Scientist: How does a small protein hold on to a surface where positive and negative charges lie among hydrophobic side chains? Covering the nonpolar groups brings it close to charges that need water or a suitable partner. That is the problem at this site on a bacterial VapC family toxin, from a type II toxin-antitoxin system.

The target sequence is: MILIDTHVLIWLRAGDARLGPICRTELDRALQESELALSAISFWEIELLRNSGRIELRLETAEWRRRLMDEGLIELPVDGETGIRAASLSGFGGDPADRLIVATALAGHRLVTADRRILQWPGTLAKLDATQ

The starting minibinder, 76 residues long, is: MAKKKKNEKGEDVVVIDEELTVRMQIPRFLEDLEEMREAIEKIGLGNVPPETMESFMRRIEWGKKIFEKAAEIMAQ

This is the structural model for those sequences.
């Protein structure tokens, strides 16, 4: 599947121009085909961003999550195997949420992100630059 | 499309507006309908593979969900 990070979801739903047109087309197609995924950790990040005033969401986060799932978004769990993999990543200094998202993608998903550290990370990860 | 706003700390705020989301999704669904029409013309209705028909049905179901959301917004 295509896995998006937290900001890519936010940009997709806000119509933010930082999400590039190639990625927007790919993500829209993936959503329609039930092939678009998000890590469960991203909803923790969304609530933090909302509480800090960095995003404005006129629904409760849980309600917004429900609507996204109804549209065909697939939530991927953060299990113990993912946690161990995230902690074991070498050469990557990302924060815990970034590490969990990368670890989730390493289970067989293409990660769409604008984070230069993830895009430049030398590990074996299928990637797509969200700004394209 | 995206609204520009700053919070009390002067930081950029990304605004997520459900009505704007639906307004962006409707043109995409209309493009899907046109793509499906074109594909049927090219292939011939009796020649559409089953998996292609299943894809068309998923796209139509997605469009139905978009209009259900629009109706919910109008009722608020």
């Amino acid at each position: 599947m295509i896995l998006i990070d937290t900001h890519v979801l936010i940009w997709l739903r806000a119509g933010d121009a930082r999400l590039g047109p190639i990625c927007r087309t790919e993500l829209d197609r993936a959503l329609q085909e039930s092939e678009l995924a998000l890590s469960a950790i991203s909803f923790w990040e969304i609530e933090l961003l909302r509480n800090s005033g960095r995003i404005e969401l006129r629904l409760e986060t849980a309600e917004w999550r429900r609507r996204l799932m109804d549209e065909g978004l697939i939530e991927l769990p953060v299990d113990g195997e993912t946690g161990i993999r995230a902690a074991s990543l070498s050469g990557f200094g990302g924060d815990p949420a970034d590490r969990l998202i990368v670890a989730t993608a390493l289970a067989g998903h293409r990660l769409v992100t604008a984070d230069r550290r993830i895009l430049q990370w030398p590990g074996t990860l299928a990637k797509l630059d969200a700004t394209q | 499309m995206a609204k520009k706003k700053k919070n009390e700390k002067g930081e950029d705020v990304v605004v997520i507006d459900e009505e704007l989301t639906v307004r962006m999704q409707i043109p995409r669904f209309l493009e899907d309908l046109e793509e499906m029409r074109e594909a049927i013309e090219k292939i011939g209705l009796g020649n559409v593979p089953p998996e292609t028909m299943e894809s068309f049905m998923r796209r139509i179901e997605w469009g139905k969900k978009i209009f259900e959301k629009a109706a919910e917004i109008m009722a608020q």

Colleague: All structures and binding effects here are computed by a model, not measured. The starting design has no reliably predicted position on the target. It is the first baseline, and a candidate replaces the baseline only by doing better.

Scientist: What does S55K do, in the binder's second helix?

Colleague: The modelled interface is essentially unchanged, so serine stays. The longer, positively charged lysine only grazes target E33. Opposite charges can attract, but such a marginal contact probably contributes little.

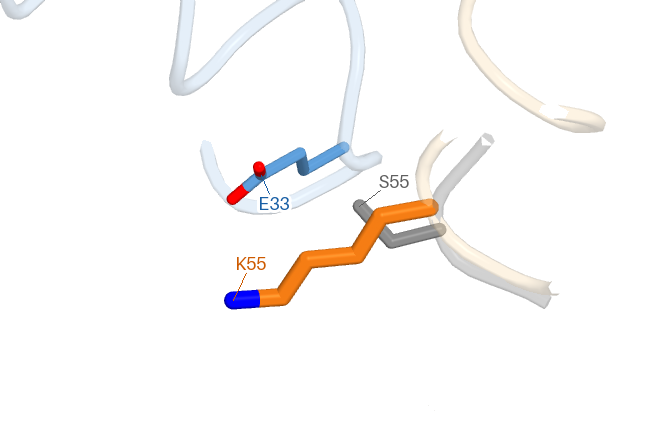
S55K is shown with target E33, with the old side chain in gray, the new one in orange and the target residue in blue. Only one of the repeated predictions is pictured each time, with dashes for its possible hydrogen bonds; the text counts only contacts that most of the models share.

Scientist: And I16E, in a binder loop?

Colleague: The modelled interface deteriorates, and isoleucine is kept. The substitution trades a branched hydrocarbon for a carboxylate, which is costly to bury. Neither version has a dependable placement, though, so no contact establishes the cause.

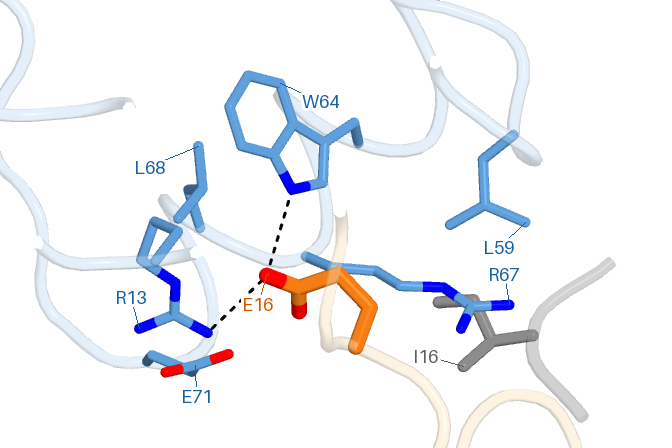
I16E is shown with the old binder laid onto the new pose, alongside target R13, L59, W64, R67, L68 and E71.

Scientist: How does K65H fare, in the second helix?

Colleague: It leaves the modelled interface about where it was. A flexible cation becomes a shorter, mostly neutral ring, and the binder's position remains uncertain. The baseline keeps lysine.

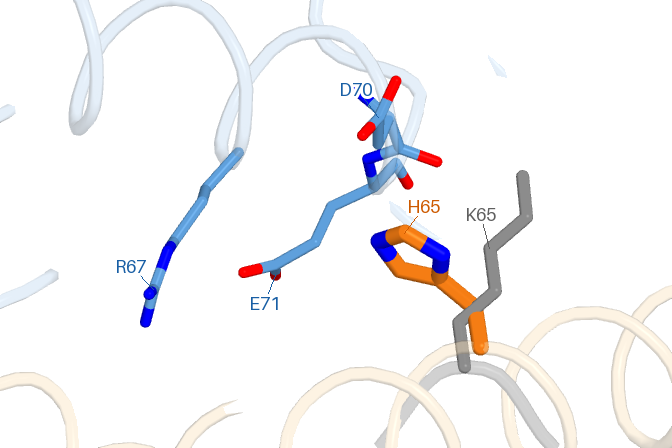
K65H is shown with target R67, D70 and E71.

Scientist: What about reversing a loop charge with E11K?

Colleague: The modelled interface holds level, and glutamate stays. With neither version docked convincingly, this says little about which charge the position would prefer in a settled complex.

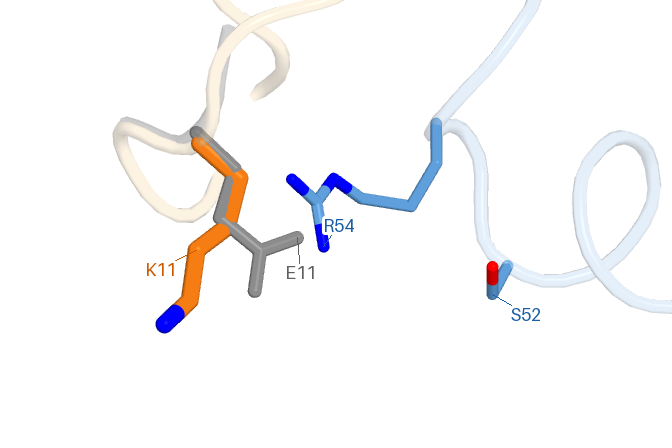
E11K is shown with target S52 and R54.

Scientist: Suppose the second helix gets K65A.

Colleague: There is no appreciable change in the modelled interface, or in the baseline. Alanine suits a helix and removes both the charge and most of the side chain, but the binder still finds no clear place on the target.

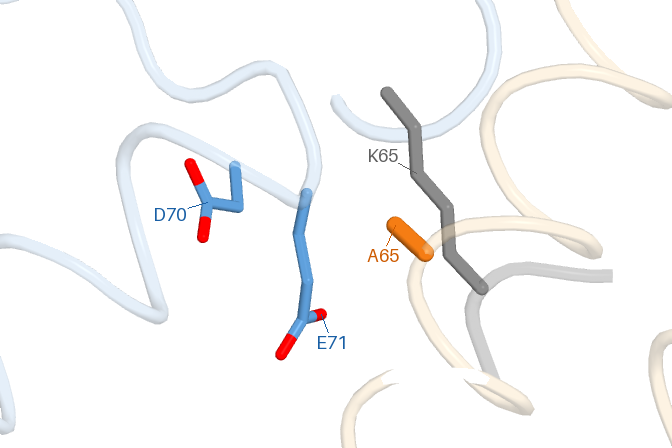
K65A is shown with target D70 and E71.

Scientist: What happens with T21Y, in the first helix?

Colleague: The modelled interface improves. The threonine version has no reliable placement, whereas this candidate settles with Y21 lying against target R13 and hydrogen bonding to it. Tyrosine offers arginine both a broad aromatic surface and a hydroxyl at a reach that threonine lacks, which plausibly helps locate the binder. T21Y enters the baseline.

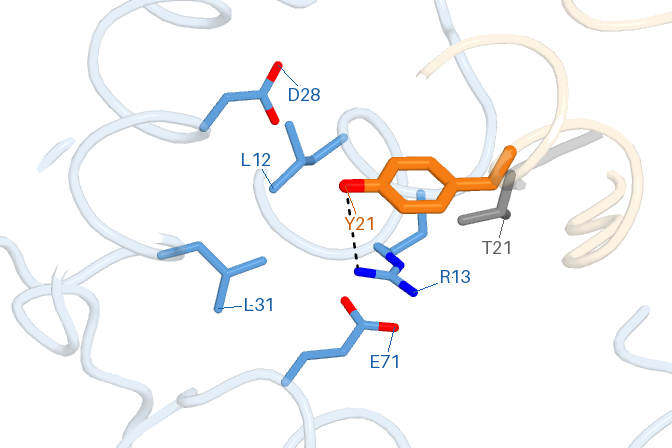
T21Y is shown with target L12, R13, D28, L31 and E71.

Scientist: On that baseline, what does I73R do near the end of the second helix?

Colleague: It improves the modelled interface and is carried forward. Isoleucine has no consistent target contact, while the arginine sits near target R67, another positive charge, so the local chemistry does not explain the gain. Elsewhere, binder W62 gains a hydrogen bond to the backbone of target E71, and binder I66 comes to rest against that glutamate. Binder A2 leaves target D16, and binder K69 loses its salt bridge to target E71. The benefit may come from a different seating of the helix.

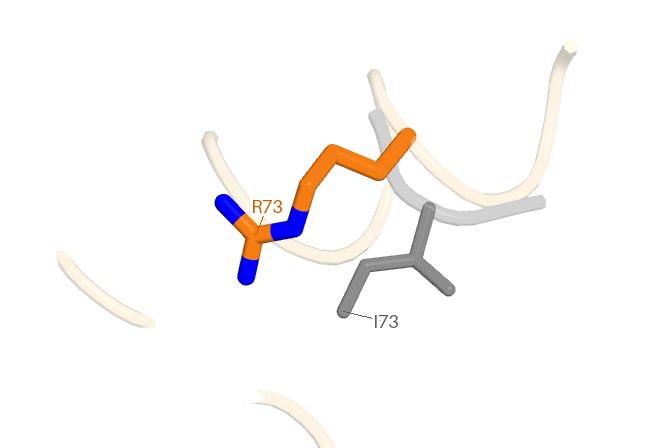
I73R is shown with no target residue close enough to be drawn.

Scientist: How about V14I, in the binder's loop region?

Colleague: The modelled interface stays much the same, and valine remains. Both residues nestle against target I10 and make backbone-to-backbone hydrogen bonds with target R54 and E56. Those bonds do not involve the side chain, which may be why an extra carbon matters so little.

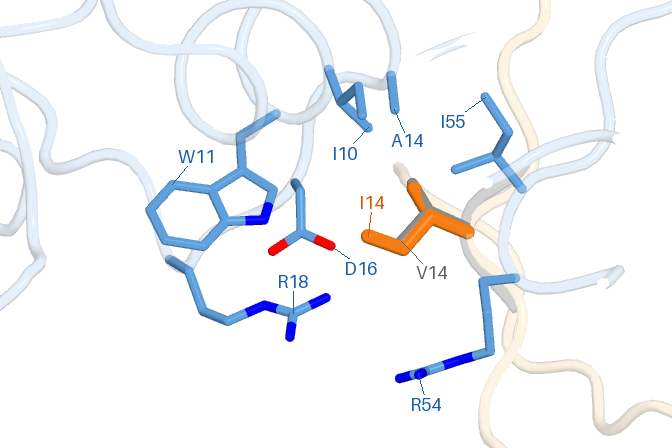
V14I is shown with target I10, W11, A14, D16, R18, R54 and I55.

Scientist: And the nearby loop substitution D12T?

Colleague: The modelled interface neither improves nor deteriorates. Aspartate and threonine both just brush target R54. Binder A2 regains contact with target D16 and binder K4 forms a salt bridge to it, but binder K3 approaches the like charge of target R58. These changes may offset one another. Aspartate stays.

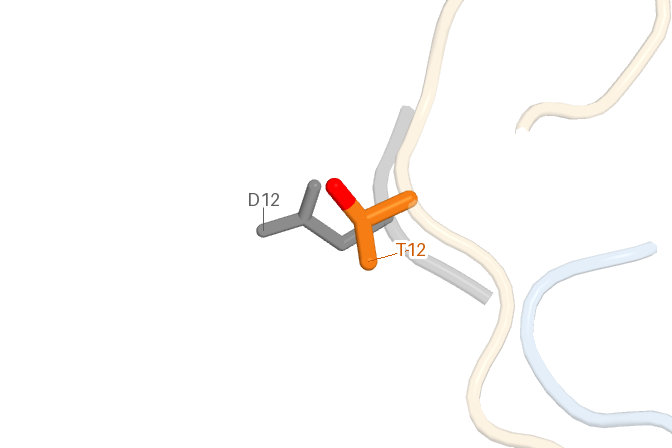
D12T is shown without target residues, as none lies near enough.

Scientist: What comes of I66E, in the second helix?

Colleague: This candidate's modelled interface deteriorates. The new glutamate touches target E71 just as isoleucine does, but now brings negative charges together. Binder W62 loses its hydrogen bond to the target E71 backbone, and binder R28 stops packing against target D28, although binder Q25 gains a hydrogen bond to that aspartate. Repulsion probably unsettles the helix, and the baseline keeps isoleucine.

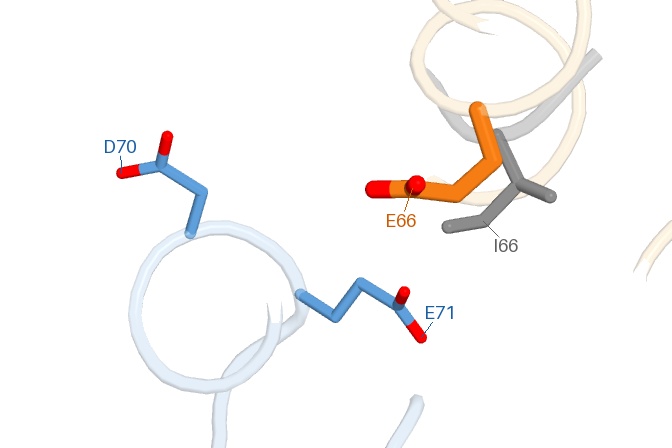
I66E is shown with target D70 and E71.

Scientist: Back in the loop, what does E11D give?

Colleague: A modelled interface about equal to the baseline's. Glutamate rests against target R54, and the shorter aspartate keeps that contact while adding a salt bridge. An ion pair has to repay the cost of displacing water, which could explain why it brings no net gain. Glutamate is retained.

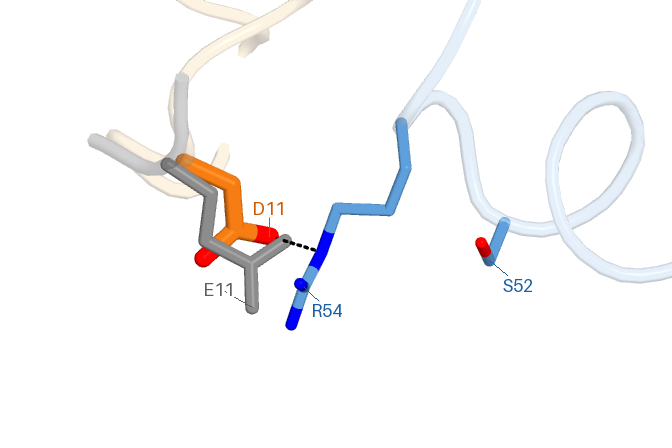
E11D is shown with target S52 and R54.

Scientist: And E11L at the same position?

Colleague: The modelled interface deteriorates sharply, so the substitution is dropped. With glutamate against target R54 the binder has a defined position, and with leucine it no longer does. Since aspartate is tolerated, a polar side chain seems to suit this spot beside an arginine. Lysine makes no difference in the starting design, but that design has no settled placement to lose.

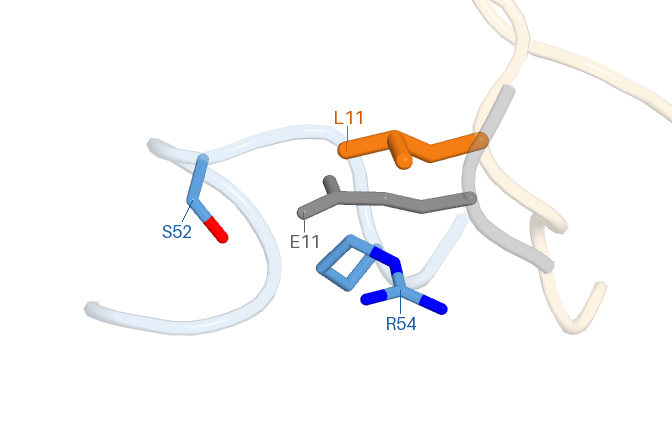
E11L is shown with target S52 and R54.

Scientist: What about R58K, in the binder's second helix?

Colleague: With lysine the modelled interface improves, and this candidate becomes the baseline. The arginine forms a salt bridge with target E33, whereas lysine simply lies against that residue. Binder R28 also loses its packing against target D28. The contacts do not account for the improvement, though they show that this salt bridge is dispensable in the prediction.

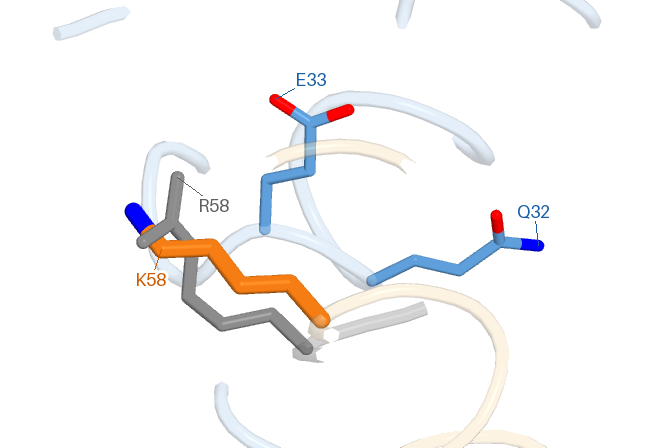
R58K is shown with target Q32 and E33.

Scientist: How does E18M do, in the first helix?

Colleague: The modelled interface deteriorates, and glutamate stays. Despite sitting near the negative charge of target E71, binder E18 forms salt bridges with target R13 and R67, hydrogen bonds to target W64, and packs against both W64 and R67. Methionine keeps only the packing against W64. Binder Y21 picks up target L12 and L31, but binder I16 loses contact with target R13, and binder D32 loses its salt bridge to target R29. The added nonpolar contact apparently cannot replace a carboxylate that serves several partners at once.

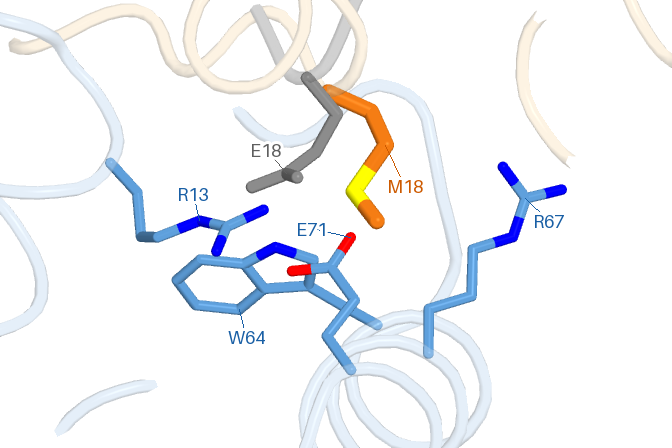
E18M is shown with target R13, W64, R67 and E71.

Scientist: What if K65D reverses a charge in the second helix?

Colleague: The modelled interface is about the same, so lysine remains. Lysine hydrogen bonds to the backbone of target D70 and leans on target E71, while aspartate scarcely reaches D70. Those contacts seem to add little, consistent with the neutral results for histidine and alanine in the starting design.

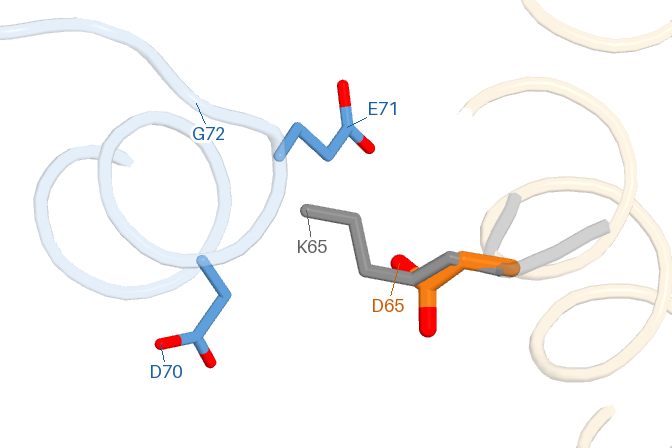
K65D is shown with target D70, E71 and G72.

Scientist: And its neighbour in the helix, with I66F?

Colleague: The modelled interface improves, and phenylalanine joins the baseline. Like isoleucine, it lies against target E71, and binder R73 now packs against target R67. In exchange, binder E18 stops packing against target R67, binder E19 loses its salt bridge to that arginine, and binder R28 loses its salt bridge to target D28. A broad, uncharged ring may cover the carbon portion of target E71 better than isoleucine, without the repulsion that glutamate brings.

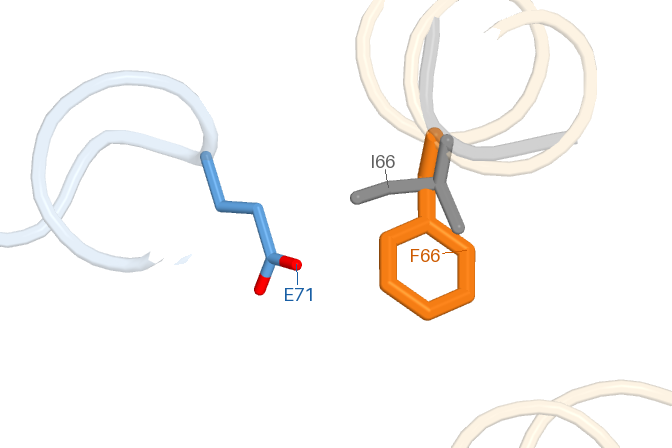
I66F is shown with target E71.

Scientist: Which design comes out best overall?

Colleague: The one carrying T21Y+R58K+I66F+I73R. Its modelled interface improves greatly over the start and is confidently predicted, although real binding is unknown.

Its sequence is: MAKKKKNEKGEDVVVIDEELYVRMQIPRFLEDLEEMREAIEKIGLGNVPPETMESFMKRIEWGKKFFEKAAERMAQ

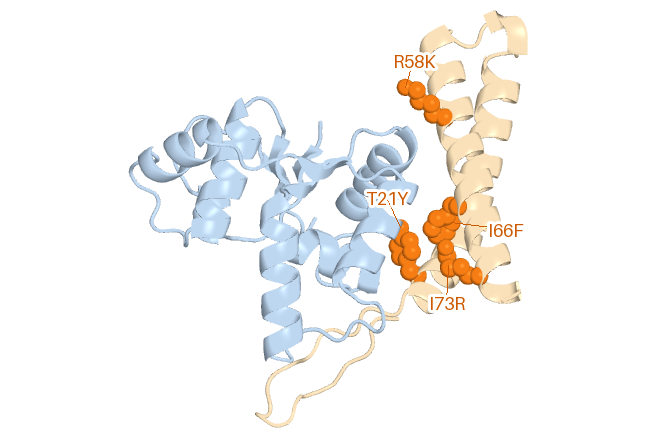
The whole final complex is shown with the target in pale blue, the binder in pale orange and the side chains that differ from the start as orange spheres.

Scientist: So what does this target want from a binder?

Colleague: The predictions favor a loop that pairs with the target's backbone, supported by two helices. In the loop, binder V14 hydrogen bonds to the main chain of target R54 and E56, and binder I16 to that of E56. Both set hydrophobic side chains against target I10, with I16 also reaching target R13, L57 and W64. Binder position 11 does well with either acidic residue beside target R54.

On the first helix, they favor a carboxylate at position 18, facing target R13 and W64, and a tyrosine at 21 against the same arginine. On the second, they favor lysine over arginine at 58, phenylalanine at 66 against target E71, and arginine at 73, though the reasons at 58 and 73 are unclear. Binder W62 links target L31, Q32 and the E71 backbone, but no substitution tests its importance. Positions 12 and 65 appear more forgiving.

The predictions argue against glutamate at binder position 16 or 66, leucine at 11 and methionine at 18. They also give no reason to collect salt bridges for their own sake, favoring instead acidic groups where target arginines can meet them and uncharged bulk against target E71.